# Shaping a nanobody against a bacterial tetratricopeptide repeat protein

The surface this nanobody covered on its target, a bacterial tetratricopeptide repeat protein, was mostly helical, with an exposed loop alongside and strands at one edge. It mixed hydrophobic side chains with charges of both signs. Every structure and binding effect described here came from computation rather than measurement.

Target sequence: MSSNEDAIMHLNWARQAEKEGNFFGARMEYLKCVESWKHAGNEFELEKATKEYEAFVRRDPIFEKLLSALLPIIQANPGILQSDIAKRAESMDWATLYSYNRPIAREDIYYALCFTDKFGRITRTKKGRSYELRIAG

Starting nanobody: EVQLVESGGGLVQPGGSLRLSCAASGFTISSYSISWVRQAPGKGLEWVSYIGPDGDSTNYADSVKGRFTISRDNSKNTLYLQMNSLRAEDTASYYCARADNVDTARFVWGQGTLVTVSS

In silico complex, binder last:
């Protein structure tokens, strides 16, 4: 299947997964759509797909839940390392998250922090193999 | 180069068992959280199972809980999915997936291995 055909297929599956409440599946499909357009070298479609993925992130219930837990920690600990906050967050009791049905992994924390930075709510400054985190502003 | 290669898929009767393997190269599997995900024909991706760094946490989708077991062998840099009591609805391509890196919130995927459970 060509990269263009893959991208269109993944976008359709992402939208269907989101409609069904499968937010983890939707996240993965949106990301695969972006990766397919990147592989195809289609800059216009890549930018469009990236914006759709970002819009999905704002709708993803795990993003808001993670953000509301993580921002107070960053506020209280300016300069906390991303690796340290991710380690703390892994040990928190998140209870079963709707369709995820798995413990919060460091990758979910990185997802939340990456987009919180991208959306301008925090600043991530690279330090070694991690990032120092601060509230933006 | 970071790679994941799945193997072990095949045709199996309902109630049967298969063991899938995911061989990692270019990174150490014990340093990452790794998931098994699957894609049934004509459907989207569904998360199946997860194992955390150091193997301390595992979890499973409700649809496979009690039937599938995730494990790893660090000396072989390989992840496994033991699938028992297979059902027709387990028919899918199975992939192992690792987060790409901390900067992008992306995943590294294998090629997948096809499991067909035929009645």
């Amino acid at each position: 299947m060509s990269s263009n055909e893959d991208a269109i297929m993944h976008l359709n599956w992402a939208r269907q997964a989101e409609k069904e409440g499968n937010f983890f599946g939707a996240r993965m499909e949106y990301l695969k759509c972006v990766e397919s357009w990147k592989h195809a070298g289609n800059e216009f479609e890549l930018e469009k797909a990236t914006k759709e993925y970002e819009a999905f992130v704002r709708r993803d219930p795990i993003f808001e839940k993670l953000l509301s837990a993580l921002l107070p920690i960053i506020q209280a600990n300016p300069g906390i390392l991303q690796s340290d906050i991710a380690k703390r967050a892994e040990s928190m009791d998140w209870a079963t998250l709707y369709s995820y049905n798995r413990p919060i992994a460091r990758e979910d924390i990185y997802y939340a922090l990456c987009f919180t930075d991208k959306f301008g709510r925090i600043t991530r400054t690279k330090k070694g193999r991690s990032y120092e985190l601060r509230i933006a502003g | 180069e970071v790679q994941l290669v799945e193997s072990g898929g095949g045709l199996v009767q309902p109630g049967g068992s298969l063991r899938l393997s995911c061989a990692a190269s270019g990174f150490t599997i014990s340093s990452y959280s790794i998931s098994w995900v699957r894609q049934a024909p004509g459907k989207g991706l569904e998360w199946v199972s997860y194992i955390g760094p150091d193997g301390d946490s595992t979890n499973y989708a409700d649809s496979v809980k009690g039937r599938f077991t995730i494990s790893r062998d660090n000396s072989k840099n390989t992840l496994y999915l033991q699938m028992n009591s297979l059902r027709a609805e387990d028919t899918a391509s199975y992939y192992c997936a690792r987060a790409d890196n901390v900067d992008t919130a992306r995943f590294v995927w294998g090629q997948g291995t096809l499991v067909t459970v035929s009645s």

Residues are numbered sequentially along each chain, not by an antibody scheme. At the start, the binder's V37, L45, W47, F107 and W109 lay across the target's F24, M28, E29, L31, K32 and R102. CDR2 met the target loop at P103 and A105, while CDR3 reached the target's Y111, R124 and Y131.

## Variant 1: Y32H

With Y32H in place, the binder was predicted to match the starting design. Neither ring at this CDR1 position kept up a contact with the target. The backbone of binder L45 gained a hydrogen bond to target N22, without evident benefit, and the starting sequence remained the working design.

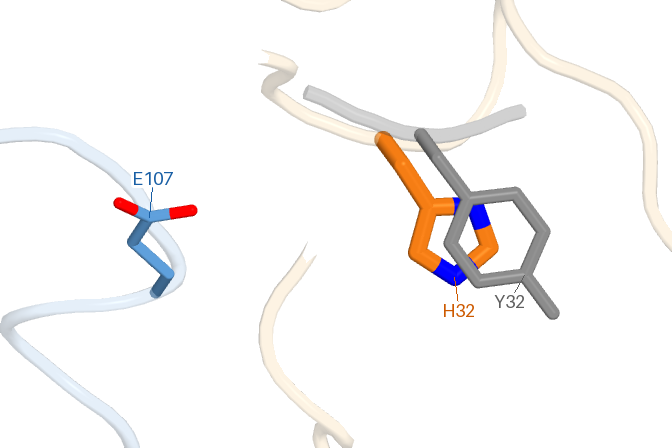
Y32H near target E107, with the old side chain in gray, the new one in orange and target residues in blue. The close-ups each come from a single predicted structure, whose polar contacts are dashed; the text follows the consensus of the predictions, so the two can differ.

## Variant 2: Y50D

Engineered into CDR2, Y50D preserved predicted binding. The tyrosine had rested on target A105. Aspartate instead formed a salt bridge with target R102, but sat near the similarly charged E107, and binder V102 slipped off target Y131. Gains and losses may have cancelled, and tyrosine stayed.

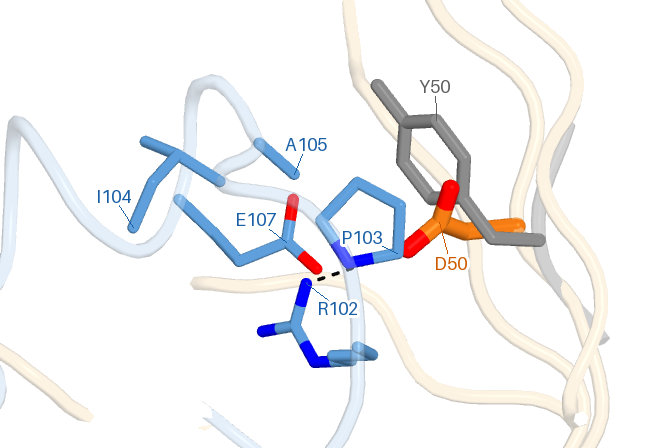
Y50D with target R102, P103, I104, A105 and E107.

## Variant 3: S35D

The next replacement was S35D, and the computed outcome was an improvement. This CDR1 serine had no lasting partner, whereas aspartate formed a salt bridge with target R102. Binder W47 also settled against target P103, and the L45 backbone bonded to target N22. Unlike Y50D, this paired the arginine without giving up an existing side-chain contact, which may explain the difference. S35D entered the working design.

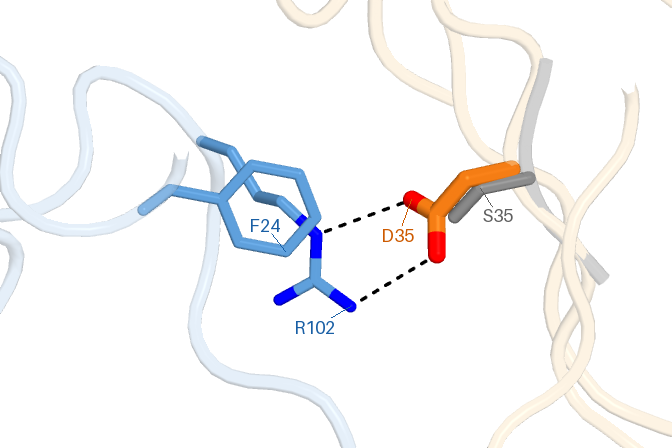
S35D with target F24 and R102.

## Variant 4: D35S, A99P and V102D

With D35S, A99P and V102D, the modelled complex seemed more loosely bound. Restoring serine removed the bridge to target R102, and binder W47 left target P103, although Y50 now leaned on R102. In CDR3, proline touched target E107 as alanine had, while D102 lost valine's faint contact with target R124 and Y131. The missing bridge was a likely cause, though not isolated here. The set was dropped.

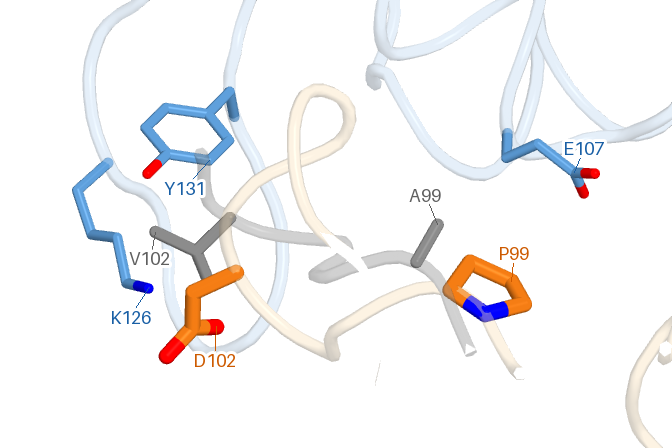
V102D and A99P with target E107, K126 and Y131.

## Variant 5: N101R

Carrying N101R, the binder was expected to perform about as well as the working design. Arginine kept this CDR3 position against target Y110 and added a salt bridge to E107. It also approached the target's positive R106, and binder L45 lost target K32, perhaps offsetting the gain. Asparagine stayed.

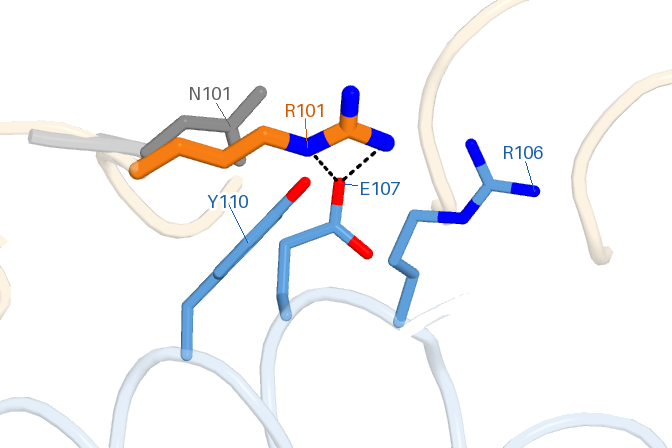
N101R with target R106, E107 and Y110.

## Variant 6: N59Y, A99Q and F107W

Introduced together, N59Y, A99Q and F107W left predicted binding about the same. Binder positions 59 and 99 kept their respective partners, target P103 and E107. Tryptophan extended phenylalanine's contact with target M28 and L31 to F24. Binder V37 also reached F24 and Y50 met target R102, but W47 lost P103. The extra bulk brought no net benefit and was not kept.

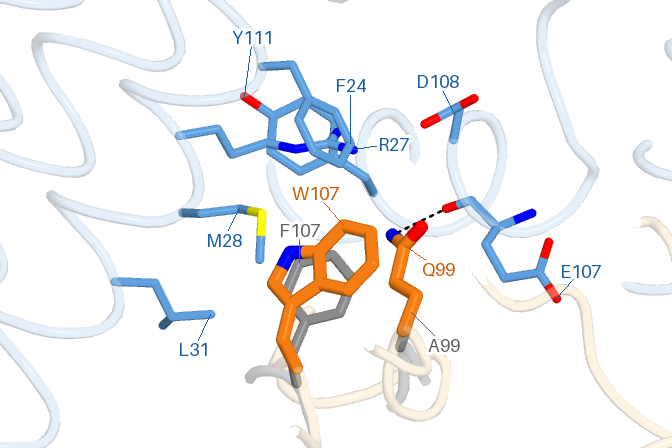
F107W and A99Q with target F24, R27, M28, L31, E107, D108 and Y111.

## Variant 7: S33I, A99G and F107N

The binder received S33I, A99G and F107N, and the predicted result was a steep decline. No reliable bound arrangement emerged, so the new contacts could not be read. Previously, S33 had grazed target A105, R106 and E107, A99 had met E107, and F107 had covered M28 and L31. Crowding at 33, a floppier CDR3 or a polar residue on the hydrophobic patch could each have contributed. All were discarded.

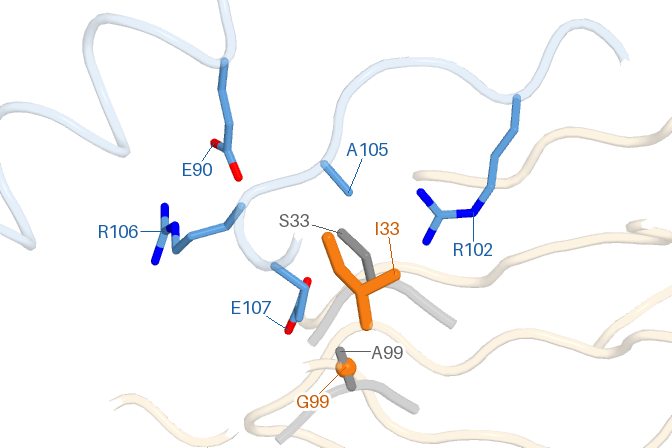
S33I and A99G with target E90, R102, A105, R106 and E107.

## Variant 8: S33K

With S33K alone, the computed complex seemed far more loosely bound, and again could not be placed with confidence. Serine had sat right beside the target's A105 to E107 stretch. A long, positive lysine may have been too large there, or repelled by target R102 and R106. Limited room would also fit the isoleucine result. Serine stayed.

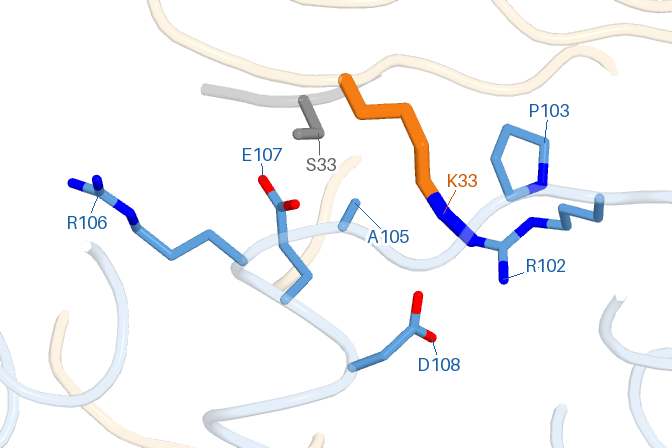
S33K with target R102, P103, A105, R106, E107 and D108.

## Variant 9: N101D, R106L and F107L

With N101D, R106L and F107L in CDR3, the binder underperformed the working design in the prediction. D101 lost asparagine's contact with target Y110, and L106 lost arginine's light touch on target L31 and E35. Leucine at 107 still covered target M28 and L31, but binder Q39 came away from target W13. The interface apparently thinned in several places, and none of the replacements was retained.

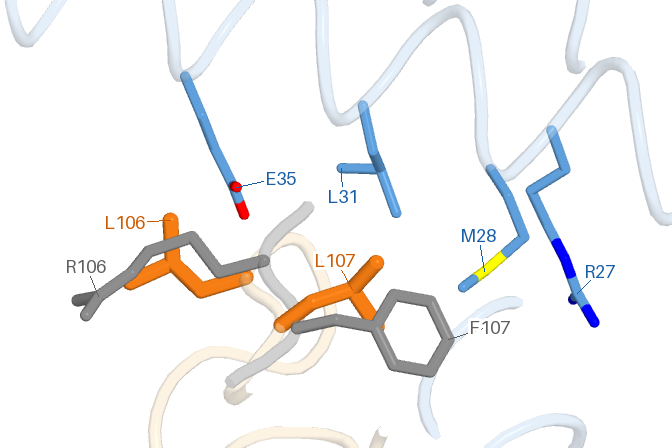
F107L and R106L with target R27, M28, L31 and E35.

## Variant 10: S31D and N101R

Added to the working design, S31D and N101R preserved modelled binding. Position 31 in CDR1 stayed clear of the target as either residue. Binder R101 again bridged to target E107 and lay against Y110, and again this brought no clear gain. The working design was unchanged.

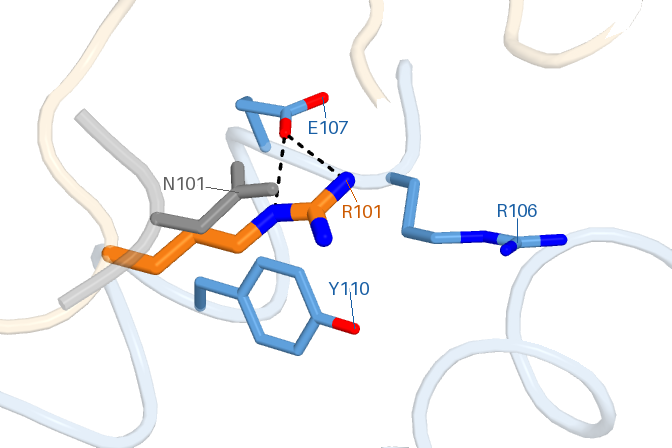
N101R with target R106, E107 and Y110.

## Variant 11: S33D, A99L and N101R

The replacements were S33D, A99L and N101R, and predicted binding improved. Where serine had only skimmed the target, D33 hydrogen-bonded to the backbone of E107, despite the acidic side chain nearby. L99 traded alanine's contact with E107 for light brushes with target F24, R27, M28 and L31. R101 made its familiar E107 bridge and kept Y110.

Elsewhere, binder Y50 met target R102 and bonded to the I104 backbone, while F107 reached target K32. Since N101R alone had been neutral, the gain probably needed S33D, A99L or the combination. All three were carried forward.

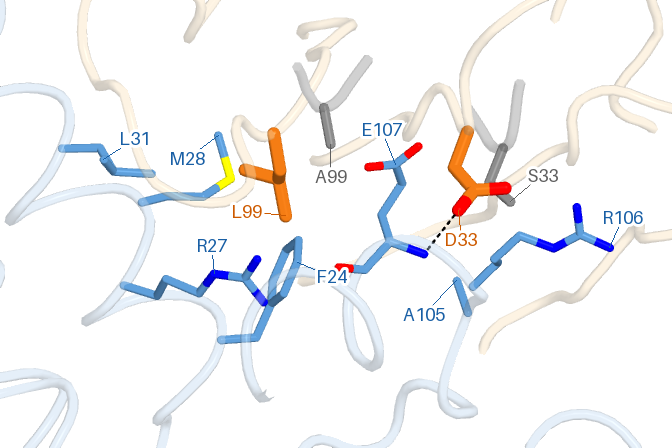
S33D and A99L with target F24, R27, M28, L31, A105, R106 and E107.

## Variant 12: Y50W and D100W

With Y50W and D100W, the predicted complex seemed much more loosely bound. W50 still touched target R102 and P103, but lost tyrosine's contact with A105 and its hydrogen bond to the I104 backbone. In CDR3, W100 reached target E107, Y111 and F115, where aspartate had been unengaged.

Binder D33 gained target A105 and D35 gained F24, yet D33 lost its bond to the E107 backbone and W47 left P103. The large rings may have disturbed the close fit along the loop. Both were dropped.

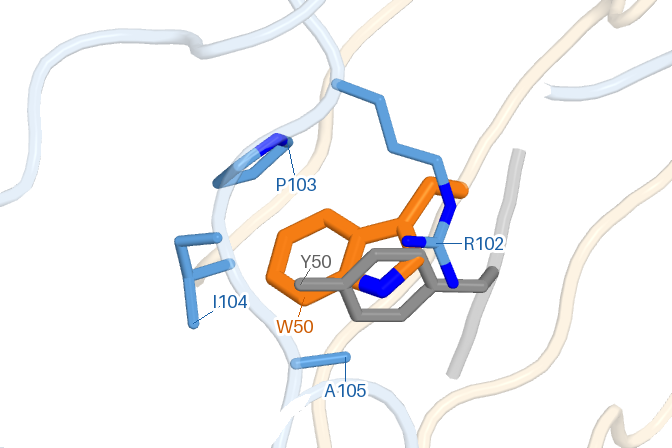
Y50W with target R102, P103, I104 and A105.

## Variant 13: Y50V, R101E and F107W

Bearing Y50V, R101E and F107W, the binder was predicted to fall short of the working design. Valine scarcely reached target R102 and gave up tyrosine's other loop contacts. E101 stayed against target Y110 but could not pair with the acidic E107. W107 held target M28 and L31 while losing K32. Each position shed something, so the cause could not be narrowed down, and the set was not kept.

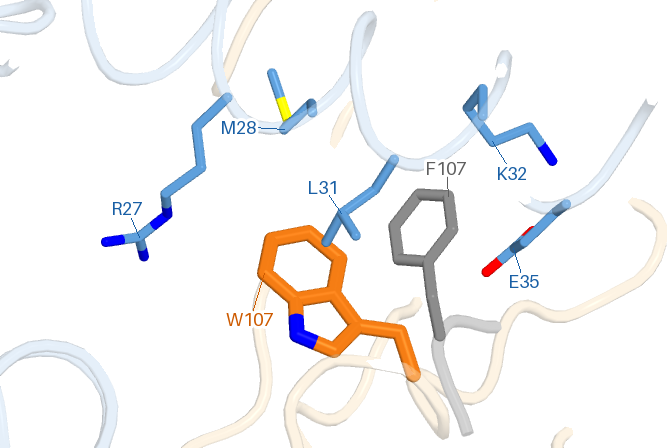
F107W with target R27, M28, L31, K32 and E35.

## Variant 14: N59H and V102D

Engineered in together, N59H and V102D tightened predicted binding. Histidine lay against target P103 just as asparagine had. D102 only skirted target C114, like valine, and also came lightly against R124, whose charge could suit it.

Other residues shifted: binder D33 gained target A105, binder A105 gained C114, and F107 exchanged target K32 for F24, while L45 lost its bond to N22. The replaced residues' own contacts explained little, so a subtle reseating may have been responsible. Both joined the working design.

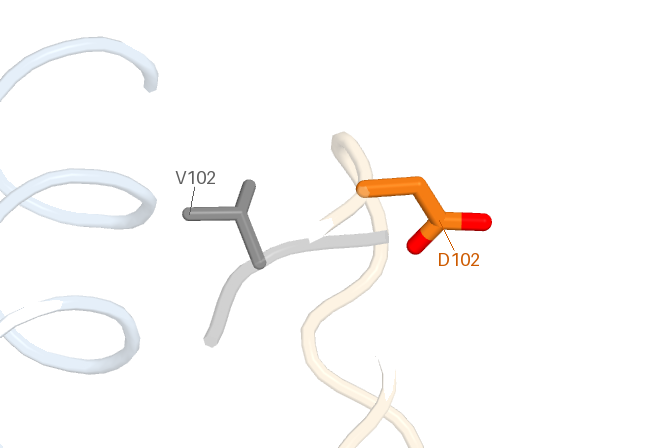
V102D, with the old binder laid onto the new pose and no target residue close enough to draw.

## Variant 15: G52S and D100E

The binder was given G52S and D100E, and the computed outcome was a decline. Neither position engaged the target before or after. However, binder Y50 lost its hydrogen bonds to the backbone of target P103 and I104, and binder A105 left C114, although W47 gained target Y100. The effect looked indirect, perhaps through altered CDR2 or CDR3 shape. Neither replacement was kept.

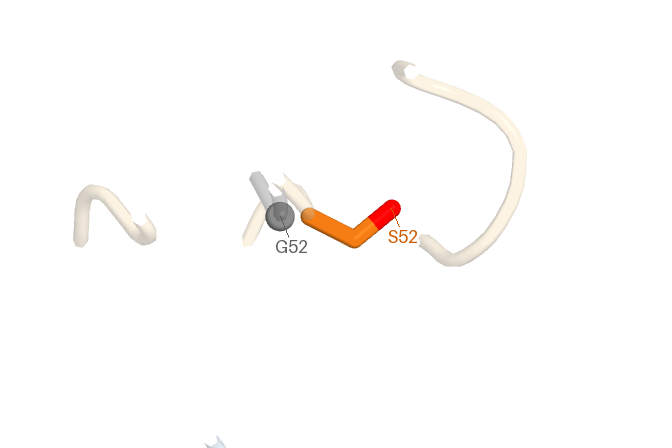
G52S, with no target residue close enough to draw.

## The resulting design

The best design was variant 14, carrying S33D, S35D, N59H, A99L, N101R and V102D. It was predicted to bind far better than the start, with moderate confidence in the modelled interface.

Final nanobody: EVQLVESGGGLVQPGGSLRLSCAASGFTISSYDIDWVRQAPGKGLEWVSYIGPDGDSTHYADSVKGRFTISRDNSKNTLYLQMNSLRAEDTASYYCARLDRDDTARFVWGQGTLVTVSS

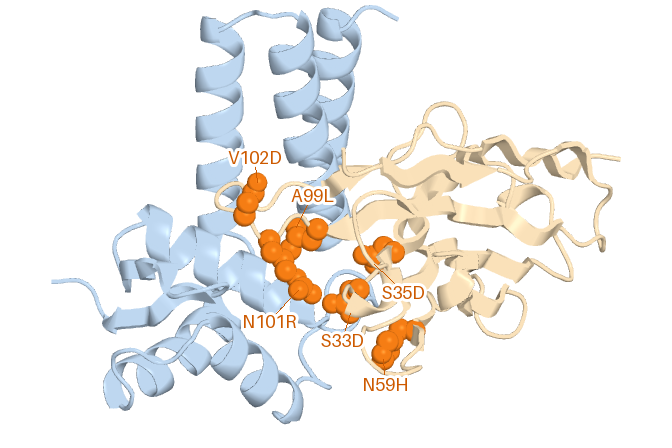
The whole final complex, with the target in pale blue, the binder in pale orange and side chains that differ from the start as orange spheres.

## What this target wants

The predictions favor a close, partly acidic fit along the target's R102 to E107 stretch. Aspartate at binder position 35, paired with target R102, had the clearest individual support. The best design also used a compact aspartate at 33 and tyrosine at 50 to hydrogen-bond to the target backbone, with W47 and H59 against target P103. Binder D54 bridged to target R106, D103 to R124 and R101 to E107, though that last pairing did not help on its own.

On the helical face, the models favor hydrophobic cover for target F24, M28 and L31, supplied by binder V37, L45, W47, F107 and W109. Enlarging F107 showed no advantage.

The predictions argue most directly against lysine at binder position 33. Evidence from combined replacements also cautions against isoleucine there, a polar residue at 107, acids at 101, tryptophans at 50 and 100, and changes that pull Y50 off the target's backbone.